Interviewer: The target is a KIB1-4 beta-propeller domain-containing protein from Solanum, possibly just one domain of it: MVVAEVACPVPLLMLAEKPGKEESREFFDLIKGVTYTMNFPELVGKRCLGVGIPGWIFTADLKGNMNLFHLNSRCLIELPHMNTLENFDYDYHIEFEYYVEKALLSFDPHTNDGYILMINQGVPRSLAYWKPGNTGFITGLF

The starting design is a 66-residue minibinder: MIRVEKVDDIIILLGKPEDFSEEEIKKMKGKPQPFSFKDSEGNKVIVAADPDEDKDFEIVKGLRVN

The two are predicted to dock like this:
Amino acid sequence: MVVAEVACPVPLLMLAEKPGKEESREFFDLIKGVTYTMNFPELVGKRCLGVGIPGWIFTADLKGNMNLFHLNSRCLIELPHMNTLENFDYDYHIEFEYYVEKALLSFDPHTNDGYILMINQGVPRSLAYWKPGNTGFITGLF
Amino acid sequence: MIRVEKVDDIIILLGKPEDFSEEEIKKMKGKPQPFSFKDSEGNKVIVAADPDEDKDFEIVKGLRVN
């Protein structure tokens, strides 16, 4: 069966990774109520967060590796490791992939090379940002 | 704890099964997930219960589904 490529006008709900099918992800159409299944081996074992820019997500794995990933182009932007956050303490028992609670991009990396990524850490709670070219995150107090 | 998202006029509830009230659980029972219903004010509500919160859902825009 040939699957036509369609840009979805309605946001999709990306569902959780399924045991035994880790290389795929399901996406639920909020209007039609149908589910699409797509292969994303790049997302295996990773926490995924929306970043406010269409197509882009933030990912974090169990080892503290963080990336930006574009779901359509599969472009991968490597971010500084989680241990570059000023308040990072590996002795806490929080799982690394949940250390970042929210992520937000200022601009689409495909169209603007001056973008900024802001993240919110959960423990201790703080705000940090990163610009392309920086080797680490800059942490602020809020 | 139930995570609440809103997209246009659609309310999205996500959590573990134990995070939902008895009334909400009754609405889930026997239904495939995610599922939808109308609340008492007429809003469309979509519910997804996921026992593995480590890999919770996200709202994505502009995805091509081919």
């Amino acid at each position: 069966m040939v699957v036509a490529e369609v840009a979805c006008p309605v946001p999709l709900l990306m569902l959780a990774e399924k045991p035994g099918k880790e290389e795929s992800r399901e996406f639920f159409d909020l209007i039609k109520g149908v589910t699409y299944t797509m292969n994303f081996p790049e997302l295996v074992g990773k926490r995924c967060l929306g970043v406010g820019i269409p197509g882009w997500i933030f990912t974090a794995d169990l080892k503290g590796n963080m990336n930006l990933f574009h779901l359509n182009s599969r472009c991968l932007i490597e971010l500084p490791h989680m241990n570059t956050l000023e308040n990072f303490d590996y002795d806490y028992h929080i799982e690394f992939e949940y250390y970042v609670e929210k992520a937000l991009l200022s601009f689409d990396p495909h169209t603007n090379d001056g973008y900024i990524l802001m993240i919110n850490q959960g423990v201790p709670r703080s705000l940090a940002y990163w610009k392309p070219g920086n080797t680490g995150f800059i942490t602020g107090l809020f | 704890m139930i995570r609440v998202e809103k997209v246009d006029d659609i309310i999205i509830l996500l959590g573990k099964p134990e995070d939902f009230s008895e009334e909400e659980i009754k609405k889930m029972k026997g239904k495939p997930q995610p599922f939808s219903f109308k609340d008492s004010e007429g809003n469309k509500v979509i519910v997804a219960a996921d026992p593995d919160e480590d890999k919770d859902f996200e709202i994505v825009k502009g995805l091509r589904v081919n």

What is the site like?

Designer: It is largely hydrophobic. The binder's fifth strand pairs with the target strand carrying L12 and M14, while other binder strands cover target F28 and L30. Binder loops reach target Y98 and Y36. Every structure and binding effect here comes from computation, not experiment.

Interviewer: Each step alters the parent sequence, the best binder so far. Would F57->L, E58->Y, V60->P and L63->A be a step backward?

Designer: Yes, predicted binding worsens sharply, and no reliable complex emerges. Binder V60 hydrogen-bonds to the backbone of target L12, and proline lacks the amide hydrogen used in strand pairing. That may contribute, as may shrinking the hydrophobic side chains at 57 and 63.

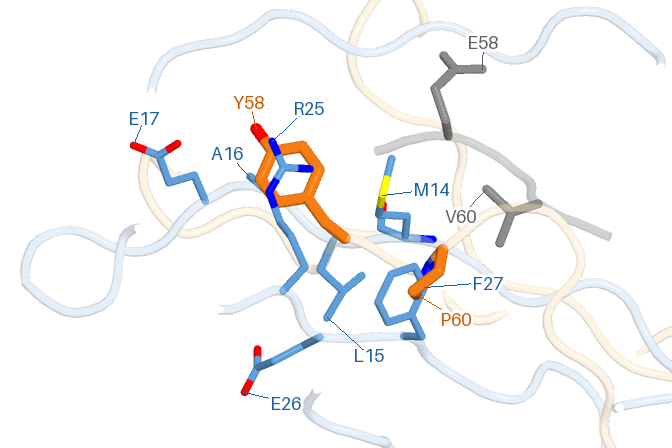
E58->Y and V60->P on the parent's pose near target M14 and F27, with old side chains gray, new ones orange and target residues blue. In every panel, a dashed line is a polar contact in that particular model; the discussion ignores those that don't recur across predictions.

Interviewer: What happens to binding with I46->F and N66->S?

Designer: It likely goes down. Binder position 46 still meets target F28 and L30, but binder K44 loses its hydrogen bond to the L30 backbone. Perhaps the ring is too bulky. Position 66 makes no lasting contact either way.

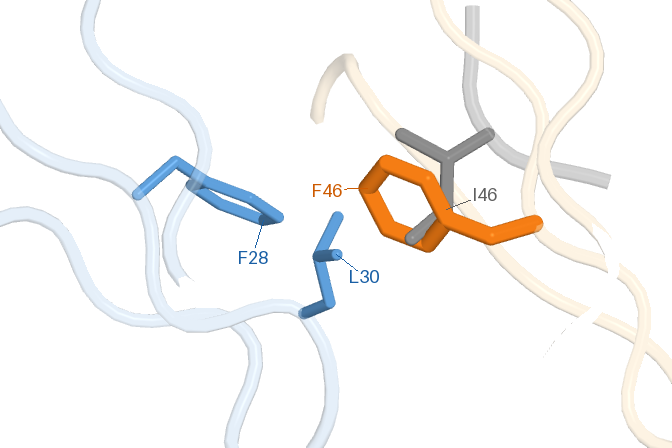
I46->F beside target F28 and L30.

Interviewer: What's the binding outcome of D50->W, E58->Y, R64->K and N66->Y?

Designer: A large predicted reduction, with no dependable pose. In the parent, binder E58 pairs with target M14 and hydrogen-bonds to the target G50 backbone. An aromatic ring may fit poorly there, but the replacements can't be separated.

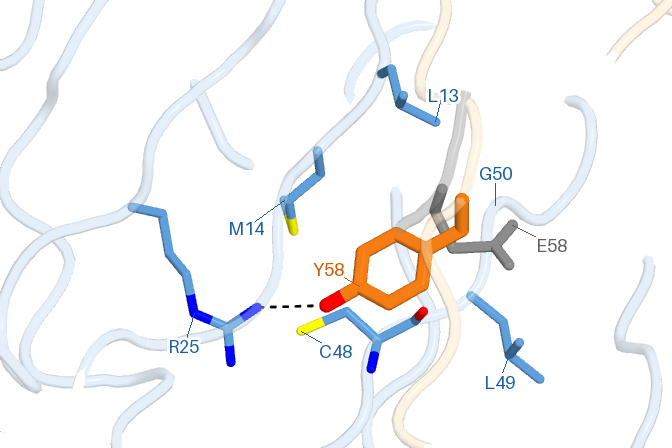
E58->Y near target M14, L49 and G50.

Interviewer: Would D50->Q, E53->P, E58->F and V65->A set the binder back?

Designer: Yes, badly, in the prediction, and its placement becomes uncertain. Binder D50 and E53 only graze the target, so suspicion falls on another ring at 58, or on trimming V65, which rests against target Y36.

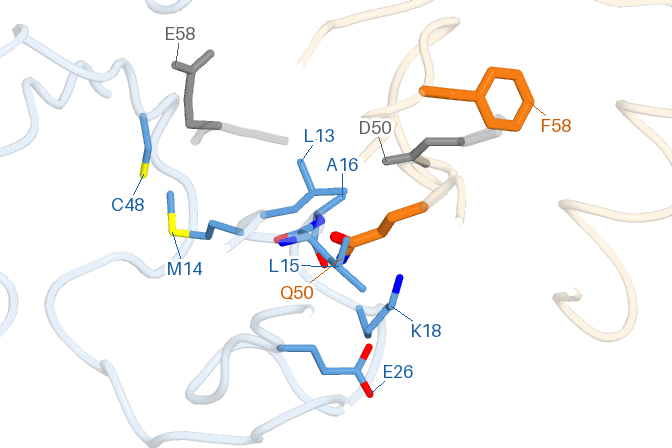
E58->F and D50->Q on the parent's pose, near target M14 and A16.

Interviewer: What happens with D54->P and N66->D?

Designer: Binding likely goes up, and this becomes the parent sequence. Binder D54 contacts target Y98 but sits near target E95, a like charge. Proline gives up that contact and removes the repulsion, possibly stiffening the loop too. Position 66 stays off the interface, though its contribution isn't isolated.

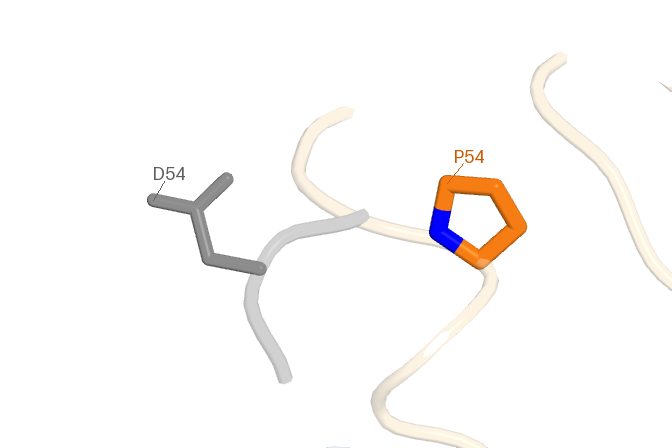
D54->P, with the old binder laid onto the new pose and no target residue close enough to draw.

Interviewer: And the outcome of I46->V with R64->S?

Designer: No meaningful shift is predicted, so the parent stays. The binder's valine still reaches target F28 and L30. Its serine loses arginine's packing against target N72 but keeps the backbone hydrogen bond, which needs no long side chain.

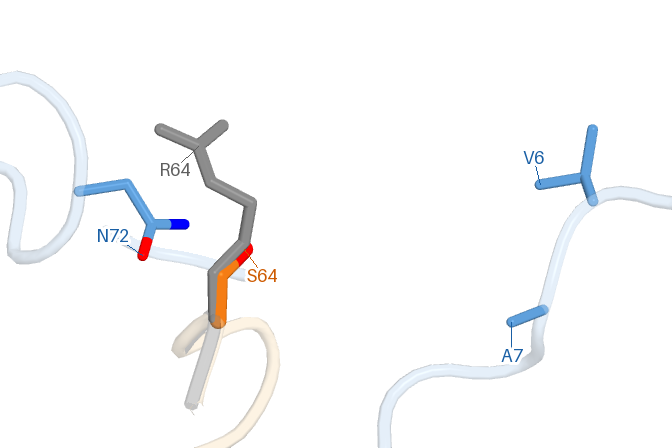
R64->S near target V6, A7 and N72.

Interviewer: Would I46->M, K55->F, G62->S and R64->L be a step backward?

Designer: Yes, modelled binding drops steeply, with no trustworthy pose. Binder K55 lies against target Y98, while binder G62 and R64 bond through their backbones to target N72. Adding a side chain at 62 may disturb that arrangement, but the cause is unresolved.

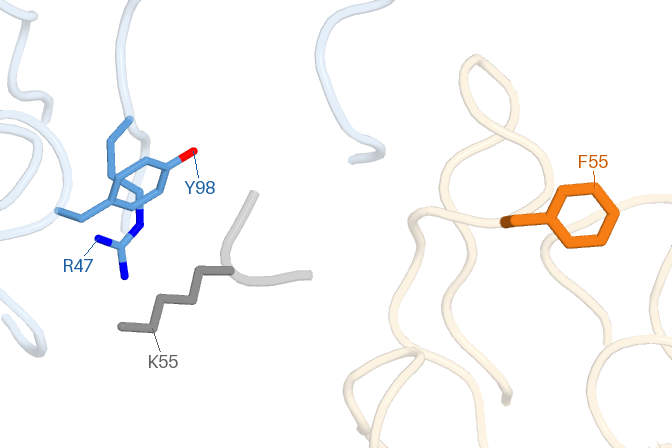
K55->F on the parent's pose, near target R47 and Y98.

Interviewer: What happens in the V60->F, R64->M variant?

Designer: Binding likely falls a long way, and the complex can't be placed reliably. Binder V60 nestles among target L12, M14, F27 and L71, where phenylalanine may be too large. Position 64 has already accepted serine, which makes 60 the likelier cause.

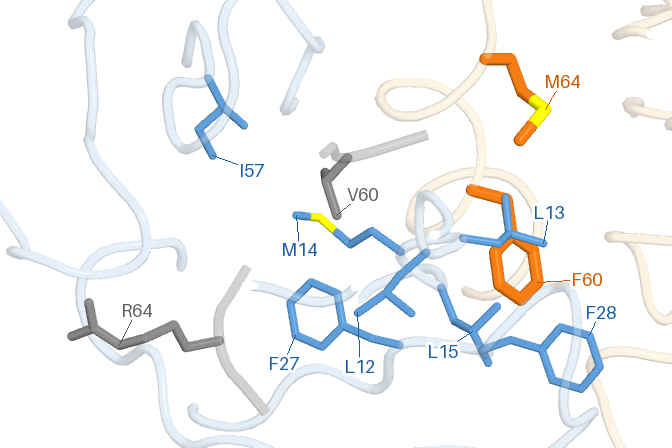
V60->F and R64->M on the parent's pose, with target L12, M14 and F27.

Interviewer: What's the outcome of I12->V, L14->I, K61->Y and V65->P?

Designer: A predicted improvement, and all are carried forward. Binder K61 touches target P54; tyrosine also spreads over target P9, V10 and P11, keeping the backbone bond to target G55. Aromatic rings stack well against prolines, which may explain the gain, though nothing isolates it. Binder V12 and P65 retain their partners, target L30 and Y36, while binder I14 only brushes target L13.

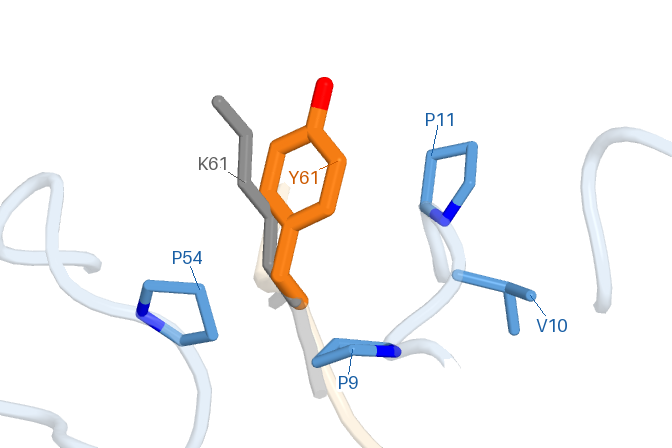
K61->Y against target P9, V10, P11 and P54.

Interviewer: Would I10->K, D56->Y, E58->D and G62->D weaken binding?

Designer: Yes, greatly, by prediction, leaving no credible pose. Charges arrive at binder 10, which covers hydrophobic target L30, and binder 62, now paired with target V10. The aspartate at 56, hydrogen-bonded to target Y98, goes too, and 58 shortens beside target L49. Any of these could matter.

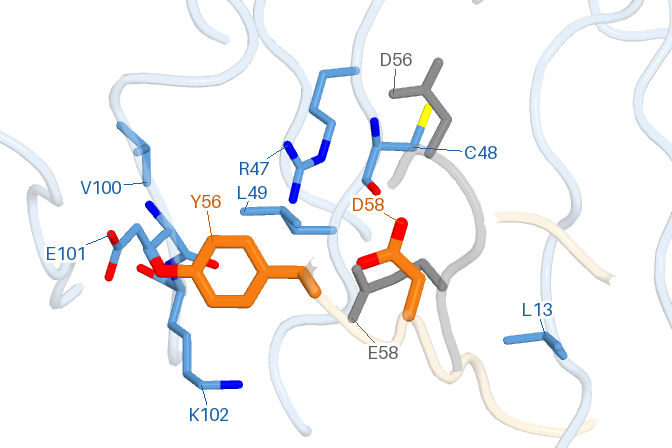
E58->D and D56->Y near target R47, C48 and L49.

Interviewer: What happens with V7->L and K55->F?

Designer: Binding likely stays put, and the parent is kept. Binder L7 only skims target P11 and L30, where valine sits snugly. Binder F55 lies against target Y98 as lysine does, so that contact apparently needs no charge.

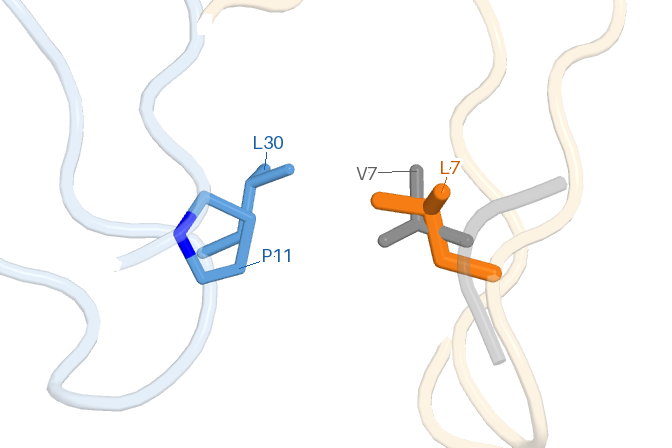
V7->L beside target P11 and L30.

Interviewer: What's the outcome of I46->V and E53->K?

Designer: A computed improvement, giving a new parent sequence. Binder position 46 still meets target F28 and L30, and 53 still grazes target A16 and Y98. Binder V60 regains target L71, while binder I59 loses target L13. The contacts don't clearly explain the gain, and I46->V was neutral alongside R64->S.

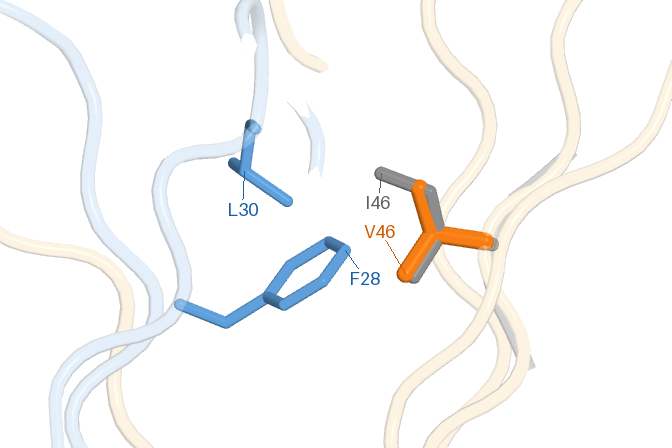
I46->V beside target F28 and L30.

Interviewer: Would V46->M and R64->Y be a step backward?

Designer: Yes, a big one in the model. In this parent, binder R64 forms a salt bridge with target D29. Tyrosine touches target L12 and Y36 but can't replace that charge pairing. Methionine keeps the contacts at 46, yet binder K44 loses its bond to the target I31 backbone. Either loss could contribute.

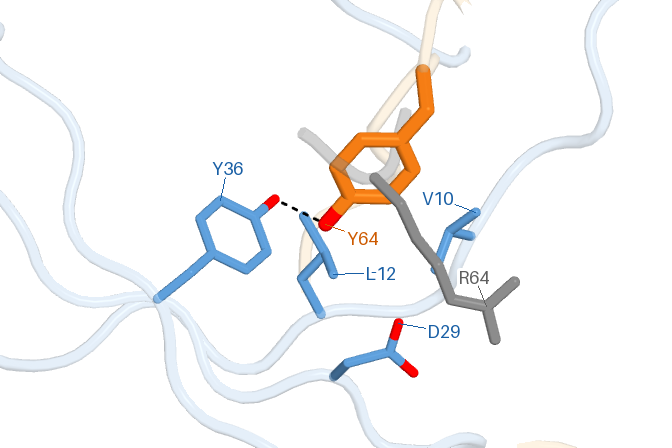
R64->Y near target D29 and Y36, with the old binder laid onto the new pose.

Interviewer: What happens with V46->P and K55->R?

Designer: Binding likely plummets, with no convincing pose. Arginine is a mild change, although it sits near positively charged target R47. Proline within the binder strand covering target F28 and L30 seems the more disruptive replacement.

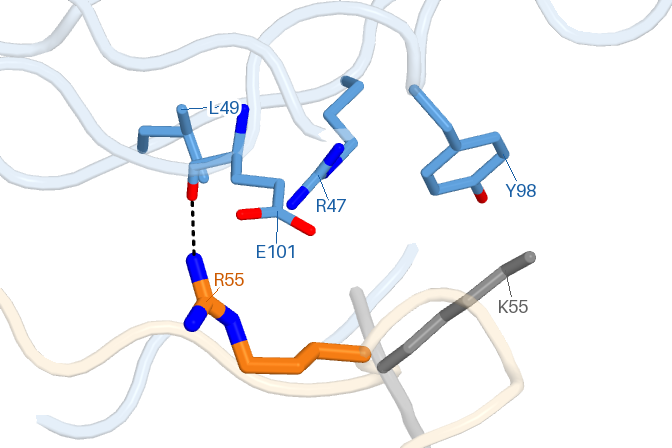
K55->R near target R47 and Y98.

Interviewer: And the outcome of A48->V with Y61->R?

Designer: No meaningful predicted shift, so the parent stands. Binder R61 gives up target V10 and P54 but still lies along target P9 and P11, adding a hydrogen bond to the P9 backbone. That looks like an even trade. Binder 48 remains marginal to target L13.

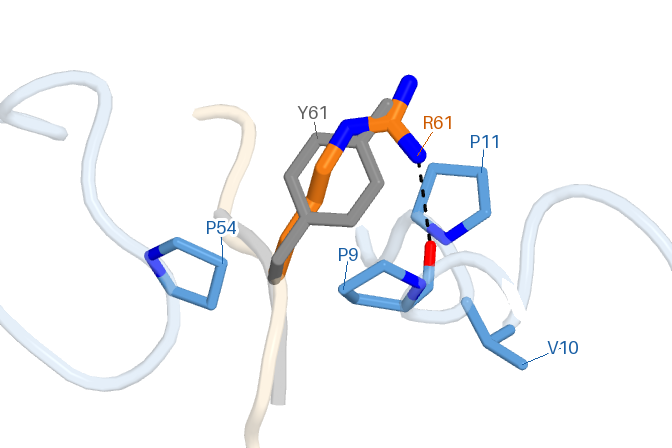
Y61->R near target P9, V10, P11 and P54.

Interviewer: Would P34->A, D56->P, V60->I and G62->P cost the binder anything?

Designer: Yes, predicted binding worsens greatly. Binder A34 loses target L15, P56 loses the hydrogen bond to target Y98, and P62 loses the pairing with target V10. The salt bridge from binder R64 goes as well. Binder I60 gains contact with target L12 and M14, but the losses apparently dominate.

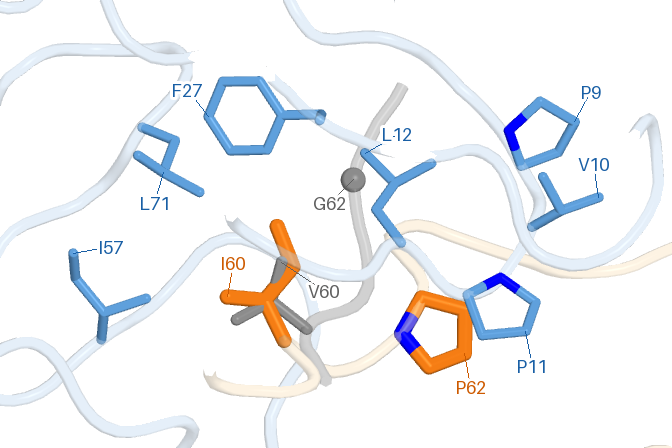
V60->I and G62->P near target V10, L12 and F27.

Interviewer: What happens with V46->L and G62->Y?

Designer: Binding likely drops heavily. Binder Y62 keeps the pairing with target V10 and reaches target L12, M38, L71 and N72, but the binder shifts. Its positions 7, 10 and 46 all leave target L30. New contacts seem a poor exchange for that patch.

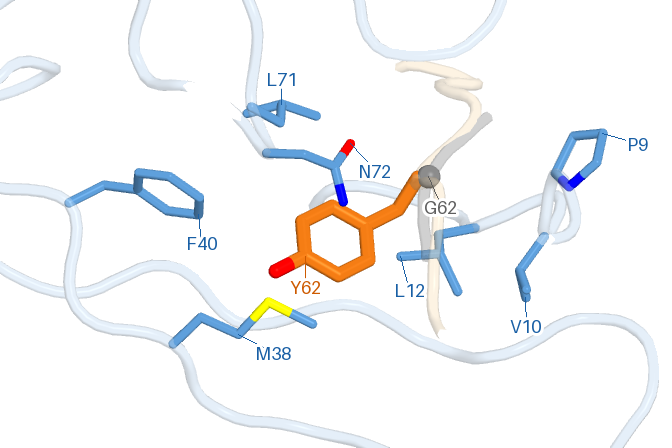
G62->Y among target V10, L12, M38, L71 and N72.

Interviewer: What's the outcome of I10->D and V60->L?

Designer: A large expected reduction, without a reliable pose. The binder's aspartate would put a charge against target L30. Its leucine, branching farther from the backbone than valine, may fit poorly by target F27, I57 and L71. Neither effect is isolated.

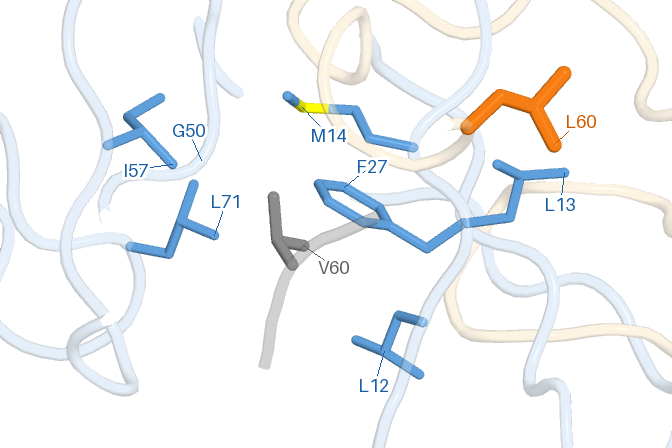
V60->L on the parent's pose, among target F27, I57 and L71.

Interviewer: Would P34->R and A48->Y be a step backward?

Designer: Yes, modelled binding is far worse. Binder P34 sits against target L15 and F28, whereas neither new side chain holds any contact. The binder shifts, pulling its V7 and I10 off target L30, perhaps because the larger residues don't fit.

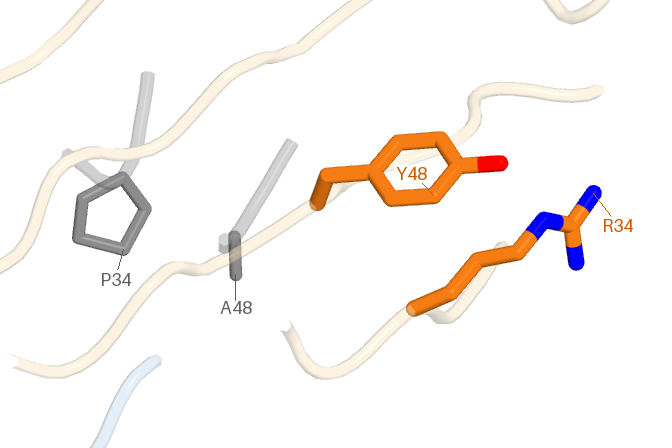
P34->R and A48->Y, with the old binder laid onto the new pose and no target residue close enough to draw.

Interviewer: Which design comes out best?

Designer: The one carrying I12->V, L14->I, I46->V, E53->K, D54->P, K61->Y, V65->P and N66->D: MIRVEKVDDIIVLIGKPEDFSEEEIKKMKGKPQPFSFKDSEGNKVVVAADPDKPKDFEIVYGLRPD

It is predicted to bind far better than the starting design, with a confidently modelled interface.

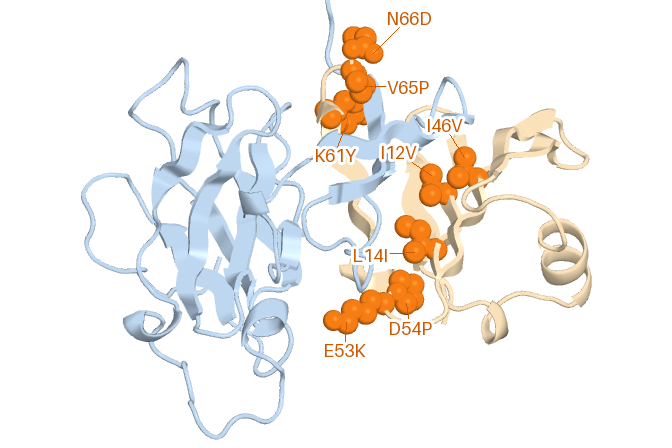
The final complex, with the target pale blue, the binder pale orange and side chains that differ from the start as orange spheres.

Interviewer: What does this target want from a binder?

Designer: The predictions favor backbone pairing from binder 58, 60 and 62 to target M14, L12 and V10, with glutamate, valine and glycine in those positions. They favor compact hydrophobic residues at binder 7, 10, 12 and 46 around target L30, and P34 and F57 against target L15. Binder 61 suits tyrosine or arginine along target P9 and P11. At the edges, the favored design has its D56 bonded to target Y98 and its R64 paired with target D29, and no acid at 54 near target E95.

Replacements always come in groups here, so individual causes are inferred. Still, the predictions argue against proline at binder 46, 60 or 62, rings at 58, larger side chains at 46, 60 or 62, and charge at 10.